Side-chain replacements in a minibinder against a Flavobacterium DUF7793 protein

The target, a DUF7793 domain-containing protein from Flavobacterium: MHHQNPFVTYSIENGVLHLSCKAGVHISISDAHRIVADRLMVQGEREYPAVCVLEGILQVDHTALEFFAREGMVLITALAFITNEKRHLDYLVGYFLKIGLPGIPSGVFAQLEQGLEFLNKHQ

The starting binder, 90 residues long: GKFMKEIQEAKKKNNEIKKRVKKVRNKAMREDNEEITDQFEEQLEELEEKVKKLEDKPEAEKKLKRIIELATAQVRTAASMLEDIEELEK

Computed backbone of the complex, before any changes:
């Protein structure tokens, strides 16, 4: 499965849902709505571990983060964020994890392979 | 059965949300939400067909639960989106 919108490219590879953020994006509440809605469309009635590659994100509105905290993890079994050592992304994800308090295994990683290894361990 | 009842309730709730979306004043937000709730309606129809085929099969209970989880997630997401927009338009 492969799909994209202006913000995210979605794919399912080897049983893992990949969300790759596009370059230079600023995510508003309306954008967050589309991102989650499209994820549910791509995913269907299956649960997946998810890896989110964030490198392209410039900014996420606070209201968008609150929406992701409310609705962004439904049907996700484990969650890995890939920040590529970008300081602003590390802060963004740290804040998100603090307000979201996910009840699933989650982590922040510099590189994709590290995130995939984490997800594999928590299957 | 209970799974058919649950999927039909999800369809009903999505239809109620669609009616409220028509009252959104911001054209771009209204059109976005109409598209999303139309997509959810189409998927809920497909999920209902799967429930009809699977509901009486004991080995399908796990799949049926996942179908209902998706349907519930779609409706809850649509309701949450609409609530955000209605709050912005106050």
């Amino acid at each position: 499965m492969h799909h994209q919108n202006p913000f995210v490219t979605y794919s399912i590879e080897n049983g893992v849902l990949h969300l790759s953020c596009k370059a230079g994006v600023h995510i508003s509440i309306s954008d967050a709505h589309r991102i989650v809605a499209d994820r549910l469309m791509v995913q269907g009635e299956r649960e997946y571990p998810a890896v989110c590659v964030l490198e392209g994100i410039l900014q996420v509105d606070h209201t968008a983060l609150e929406f992701f905290a409310r609705e962004g993890m439904v049907l996700i079994t484990a969650l890995a964020f890939i920040t590529n050592e970008k300081r602003h992304l590390d802060y963004l994800v740290g804040y998100f994890l603090k307000i979201g308090l996910p009840g699933i295994p989650s982590g922040v990683f510099a590189q994709l392979e590290q995130g995939l290894e984490f997800l594999n361990k928590h299957q | 059965g209970k799974f058919m009842k649950e999927i039909q309730e999800a369809k009903k709730k999505n239809n109620e949300i669609k009616k409220r979306v028509k009252k959104v004043r911001n054209k771009a937000m209204r059109e976005d939400n109409e598209e999303i709730t139309d997509q959810f309606e189409e998927q809920l129809e497909e999920l209902e067909e799967k429930v009809k085929k699977l509901e009486d099969k004991p080995e399908a209970e796990k799949k049926l639960k996942r179908i209902i989880e998706l349907a519930t997630a779609q409706v809850r997401t649509a309701a949450s989106m609409l609530e955000d927009i209605e709050e912005l338009e106050k």

The site on the target is largely helical. One stretch supplies I29, S30, H33, R34, V36, A37, L40 and M41, and another supplies F67, R70 and E71. Loops add G44, E45, E47, V74 and L75. The binder meets this mix of hydrophobic and charged residues with its second and third helices.

Nothing here is measured, and every structure and outcome comes from a computer prediction. Each step makes one or two replacements in the baseline, meaning the best design so far, and is compared with it.

Step 1. The replacement is M81->E, in the binder's third helix, where the methionine lies against the target's H33 and F67. The variant scores far below the baseline. The glutamate stays beside H33 and hydrogen bonds to the target's S30, but it leaves F67, and the salt bridge from binder R76 to target E71 also goes. A carboxylate is costly to remove from water, so the likely problem is a charge in a spot next to an aromatic ring.

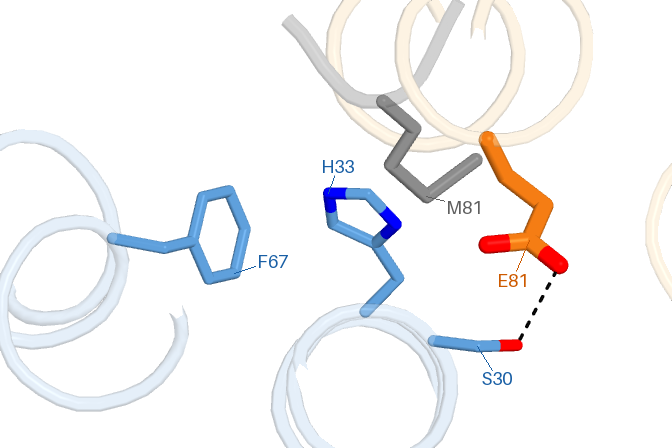
M81->E beside the target's S30, H33 and F67, with the old side chain in gray, the new one in orange and target residues in blue. Only one of the repeated predictions is pictured each time, with dashes for its possible hydrogen bonds; the description keeps to bonds found in a majority of the models.

Step 2. This step pairs E42->G with M81->E. Binder E42, in the second helix, has no lasting contact with the target, while M81 touches the target's H33 and F67. The pair is expected to be a weaker binder than the baseline. G42 makes no steady contact either, and E81 hydrogen bonds to the target's S30 and H33 while again giving up F67. Those bonds apparently do not repay the lost hydrophobic contact, though the contacts leave it unclear why the drop is smaller than in step 1.

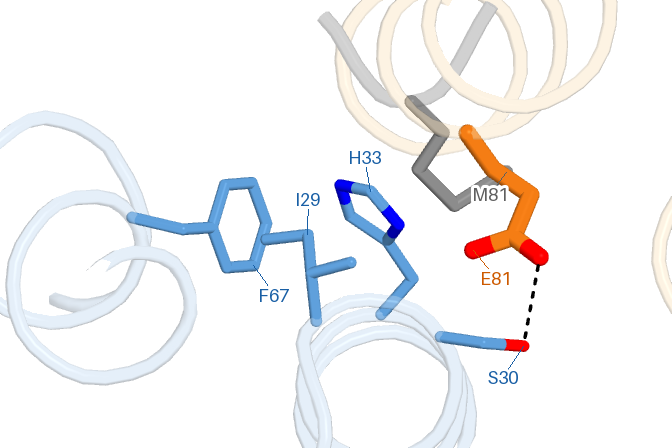
M81->E with the target's I29, S30, H33 and F67.

Step 3. Here Q39->A accompanies M81->E. Binder Q39, in the second helix, hydrogen bonds to the target's R34, and M81 rests on H33 and F67. The result falls far below the baseline. The prediction cannot place this binder reliably, so there are no new contacts to read. Alanine cannot form the glutamine's side-chain hydrogen bond, but M81->E causes a large drop alone, so the cost of shortening Q39 is unknown.

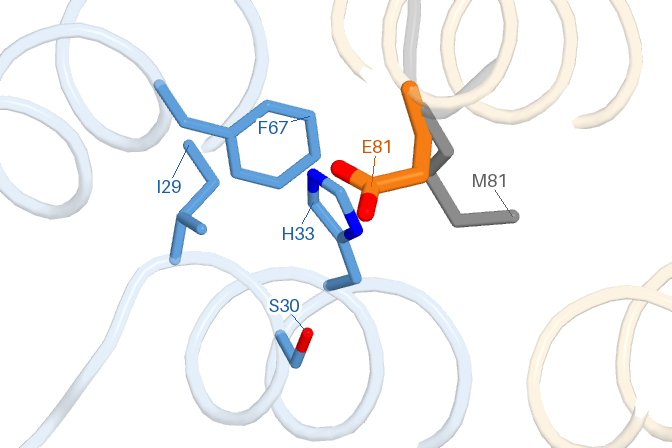
M81->E laid onto the baseline's pose, near the target's I29, S30, H33 and F67.

Step 4. D32->Y replaces a binder aspartate in the second helix that only grazes the target's R34. A much weaker binder is predicted. The tyrosine does lie against R34, but binder Q39 loses its hydrogen bond to that arginine, I36 comes away from target A37, and S80 loses its hydrogen bond to target R70. The bulky ring may be gaining its own contact by shifting the rest of the binder. It also removes a negative charge from beside a positive one.

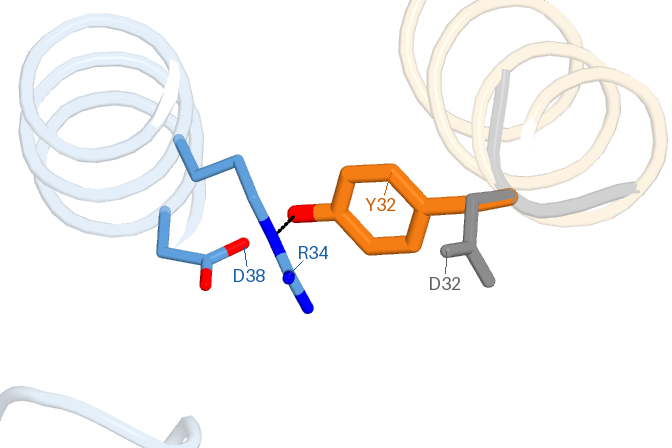
D32->Y near the target's R34 and D38, with the old binder laid onto the new pose.

Step 5. D32->E and M81->E go in together, changing the binder residue that brushes the target's R34 and the one that sits on H33 and F67. This design scores far below the baseline, and its position on the target is uncertain. The glutamate at 81 could account for that much, so the step says little about position 32.

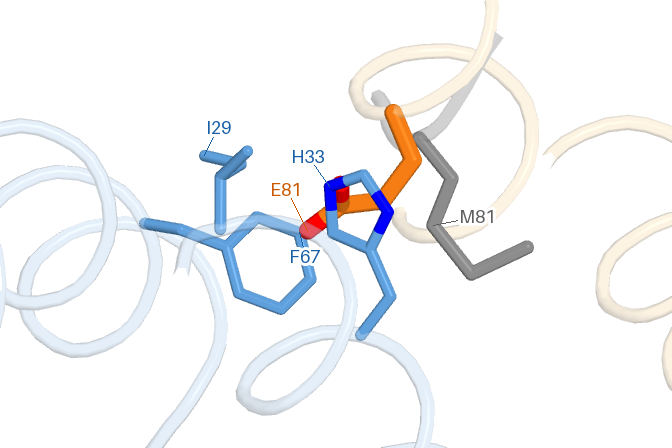
M81->E laid onto the baseline's pose, beside the target's I29, H33 and F67.

Step 6. The replacements are I36->D and T77->I. In the binder's second helix, I36 touches the target's H33, R34 and A37, while T77 in the third only skims V36, L40, F67 and E71. The variant comes out about level with the baseline, which stays in place. D36 holds no steady contact, and the binder's E35 and Q39 both lose their polar links to target R34. Meanwhile I77 settles against the target's H33, V36, A37 and F67. A hydrophobic gain at 77 may be offsetting a loss at 36, but neither replacement is tested alone.

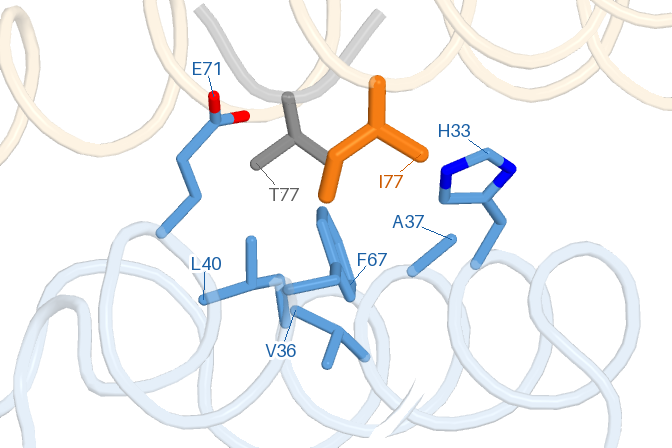
T77->I among the target's H33, V36, A37, L40, F67 and E71.

Step 7. F40->H changes a ring in the binder's second helix that rests on the target's A37. The variant is expected to be a far weaker binder. Histidine keeps no lasting contact with the target. Alanine offers only a methyl side chain, which probably suits the large nonpolar face of phenylalanine better than a smaller, polar ring.

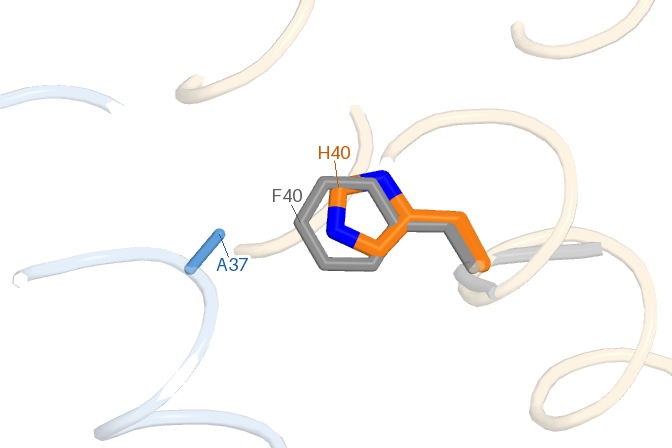
F40->H next to the target's A37.

Step 8. The replacement is Q74->M, in the binder's third helix, where the glutamine makes only light contact with the target's L40. This one scores above the baseline and takes its place. The methionine also touches L40 only lightly, but binder F40 now reaches the target's M41 as well as A37. Removing a polar amide from beside a leucine may let the hydrophobic surfaces fit together better, though the contact at 74 itself does not explain the gain.

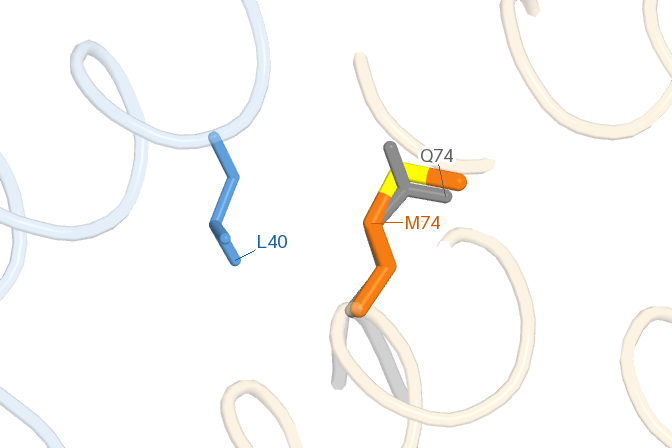
Q74->M beside the target's L40.

Step 9. On the baseline that now carries M74, the step combines F40->V and S80->K. Binder F40 covers the target's A37 and M41, and S80, in the third helix, hydrogen bonds to target R70 and touches E71. The score lands far below the baseline. Valine only just reaches M41, and binder I36 loses its hold on the target's H33, R34 and A37. The lysine lies along H33 and F67 and forms a salt bridge with E71. Losing the large ring is a plausible cause, in line with step 7, but the longer lysine could also be displacing the binder.

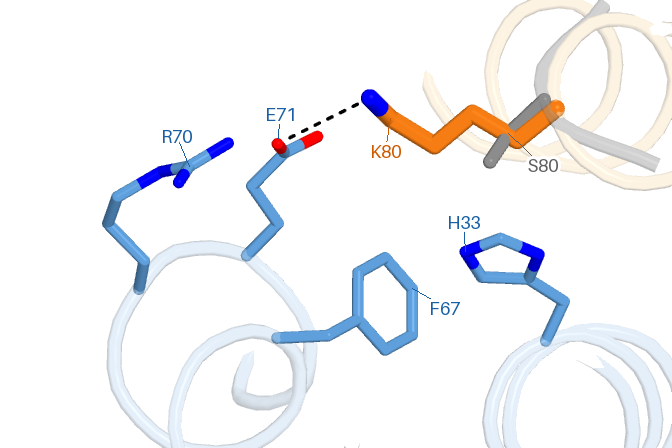
S80->K with the target's H33, F67, R70 and E71, the old binder laid onto the new pose.

Step 10. D32->E is tried alone, lengthening a binder side chain that lightly brushes the target's S30 and R34. Predicted binding is essentially unchanged, and the replacement is not carried forward. The glutamate reaches R34 and forms a salt bridge. Such a pair at the rim competes with water, which may be why it adds so little. The result also points to position 81 as the trouble in step 5.

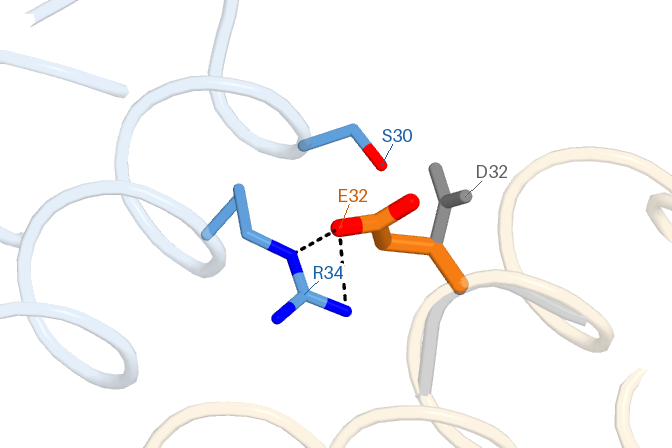
D32->E near the target's S30 and R34.

Step 11. L47->Q is combined with M81->I. Binder L47, in the second helix, leans on the target's E45, and M81 contacts H33 and F67. The expected outcome is a much weaker binder, and no dependable arrangement of the complex emerges. Branched isoleucine may fit poorly where flexible methionine sits, or the leucine may help hold the binder's helices together. With both changed at once, the blame cannot be assigned.

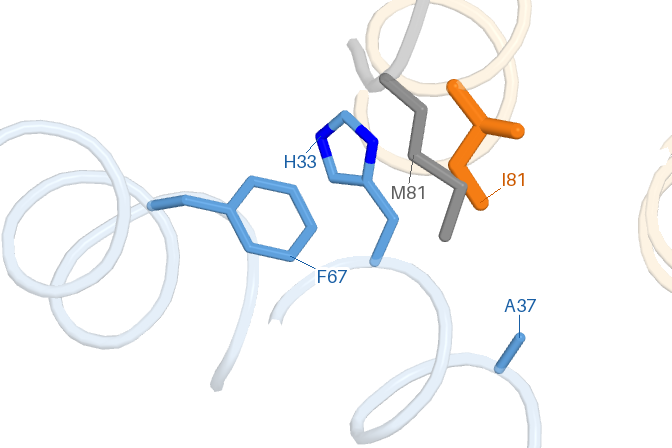
M81->I with the target's H33, A37 and F67.

Step 12. R76->Y replaces an arginine in the binder's third helix that lies against the target's E71, forms a salt bridge with it and hydrogen bonds to the backbone of R70. The variant scores below the baseline. Tyrosine keeps only a glancing contact with E71, and binder F40 slips off target M41, although L70 gains the target's L40 and L75. A neutral, rigid ring probably cannot stand in for a long, positively charged donor beside this acidic residue.

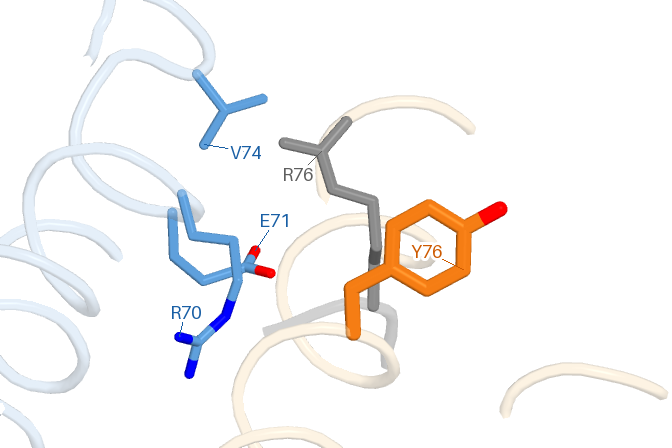
R76->Y near the target's R70, E71 and V74.

Step 13. M81->E is made alone on the M74 baseline, where the methionine still touches the target's H33 and F67. It scores far below that baseline, and the binder finds no reliable position. The gain at 74 evidently does not make room for a charge at 81.

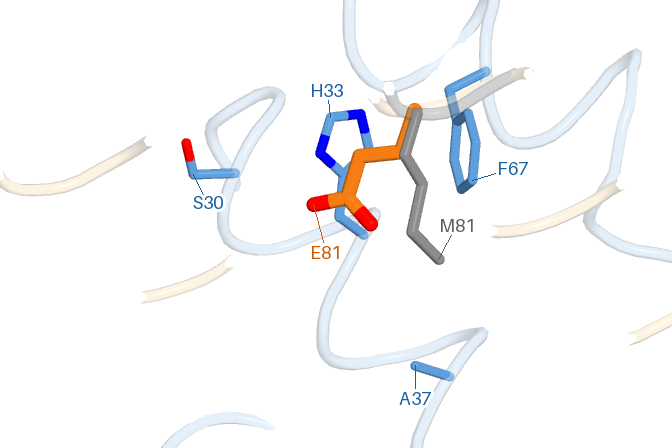
M81->E laid onto the baseline's pose, with the target's S30, H33, A37 and F67.

Step 14. Two residues in the binder's third helix change, L70->F and M81->Q. L70 sits against the target's G44 and E45, and M81 against H33 and F67. The pair scores about the same as the baseline and is not kept. F70 retains the leucine's contacts and adds the target's L40 and M41. Q81 stays on both H33 and F67 and hydrogen bonds to the H33 backbone. Glutamine is nearly glutamate's shape, which suggests that charge is the main difficulty at 81, although F70 could be masking a cost.

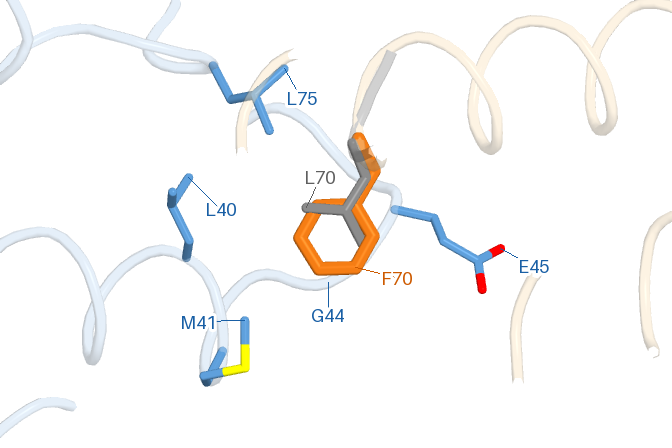
L70->F among the target's L40, M41, G44, E45 and L75.

Step 15. This step makes I36->M and E69->Q. Binder I36 touches the target's H33, R34 and A37, and E69, in the third helix, sits close to the like-charged target E47. The variant is expected to be a stronger binder and becomes the baseline, with M74 retained. M36 keeps H33 and A37, while Q69 lies against the target's L75. Nearby, binder R66 gains L75 and L70 gains L40, although K63 loses its salt bridge with target E45 and S80 its hydrogen bond to R70. Relief of charge repulsion is an appealing explanation, but the methionine may contribute too, and neither is tested separately.

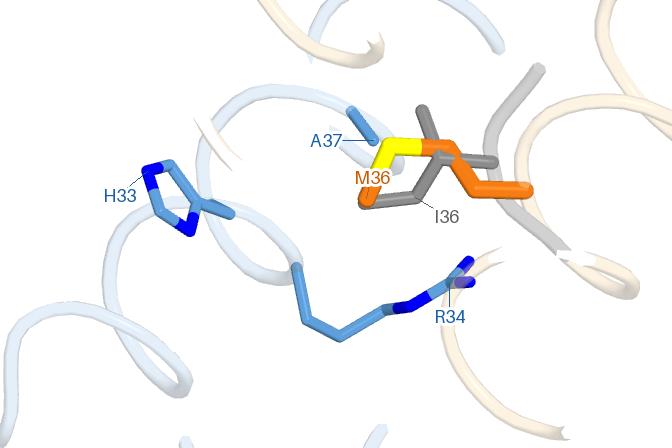
I36->M beside the target's H33, R34 and A37.

Step 16. E49->G is paired with M81->E. Binder E49, in the second helix, has no persistent target contact, and M81 in this baseline rests on the target's H33. The design scores far below the baseline, with no trustworthy placement on the target. Glycine may loosen the helix, but the drop matches those already seen with glutamate at 81.

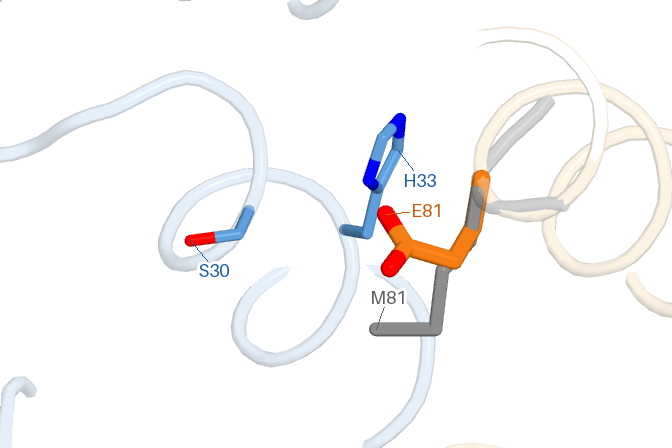
M81->E laid onto the baseline's pose, near the target's S30 and H33.

The best design overall comes from step 15 and carries I36->M, E69->Q and Q74->M. It scores far above the starting binder, and its interface is predicted with confidence.

Its sequence: GKFMKEIQEAKKKNNEIKKRVKKVRNKAMREDNEEMTDQFEEQLEELEEKVKKLEDKPEAEKKLKRIIQLATAMVRTAASMLEDIEELEK

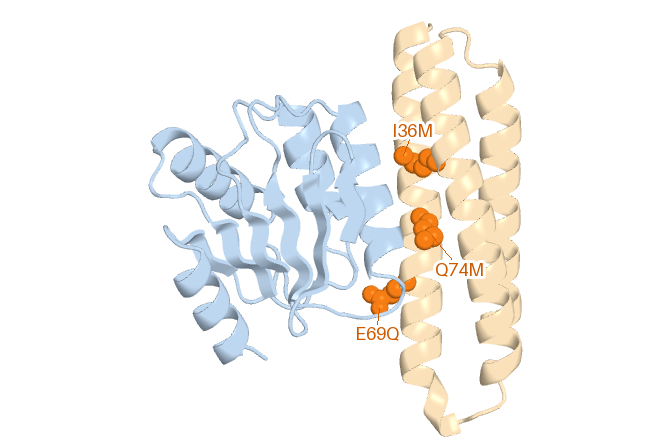
The whole final complex, with the target in pale blue, the binder in pale orange and the side chains that differ from the start as orange spheres.

For this target, the predictions favor a hydrophobic center. That means a large nonpolar ring at binder position 40, over the target's A37 and M41, and methionine rather than glutamine at 74, beside target L40. Binder L70 and A73 complete this patch around the target's L40, V74 and L75. Near target H33, methionine is the best-supported choice at binder position 81, with neutral glutamine tolerated in one pairing. Methionine at 36 and glutamine at 69 are favored together, keeping a nonpolar side chain on the target's A37 and an acid away from its E47.

Around the rim, the best model matches the target's charges. Binder E35 and Q39 engage target R34, K50 pairs with E45, R66 pairs with E47, and R76 lies against E71, though only R76 among these is tested alone. The predictions argue against glutamate at binder position 81, histidine at 40 and tyrosine at 32 or 76, and they show no clear benefit from an extra salt bridge at 32.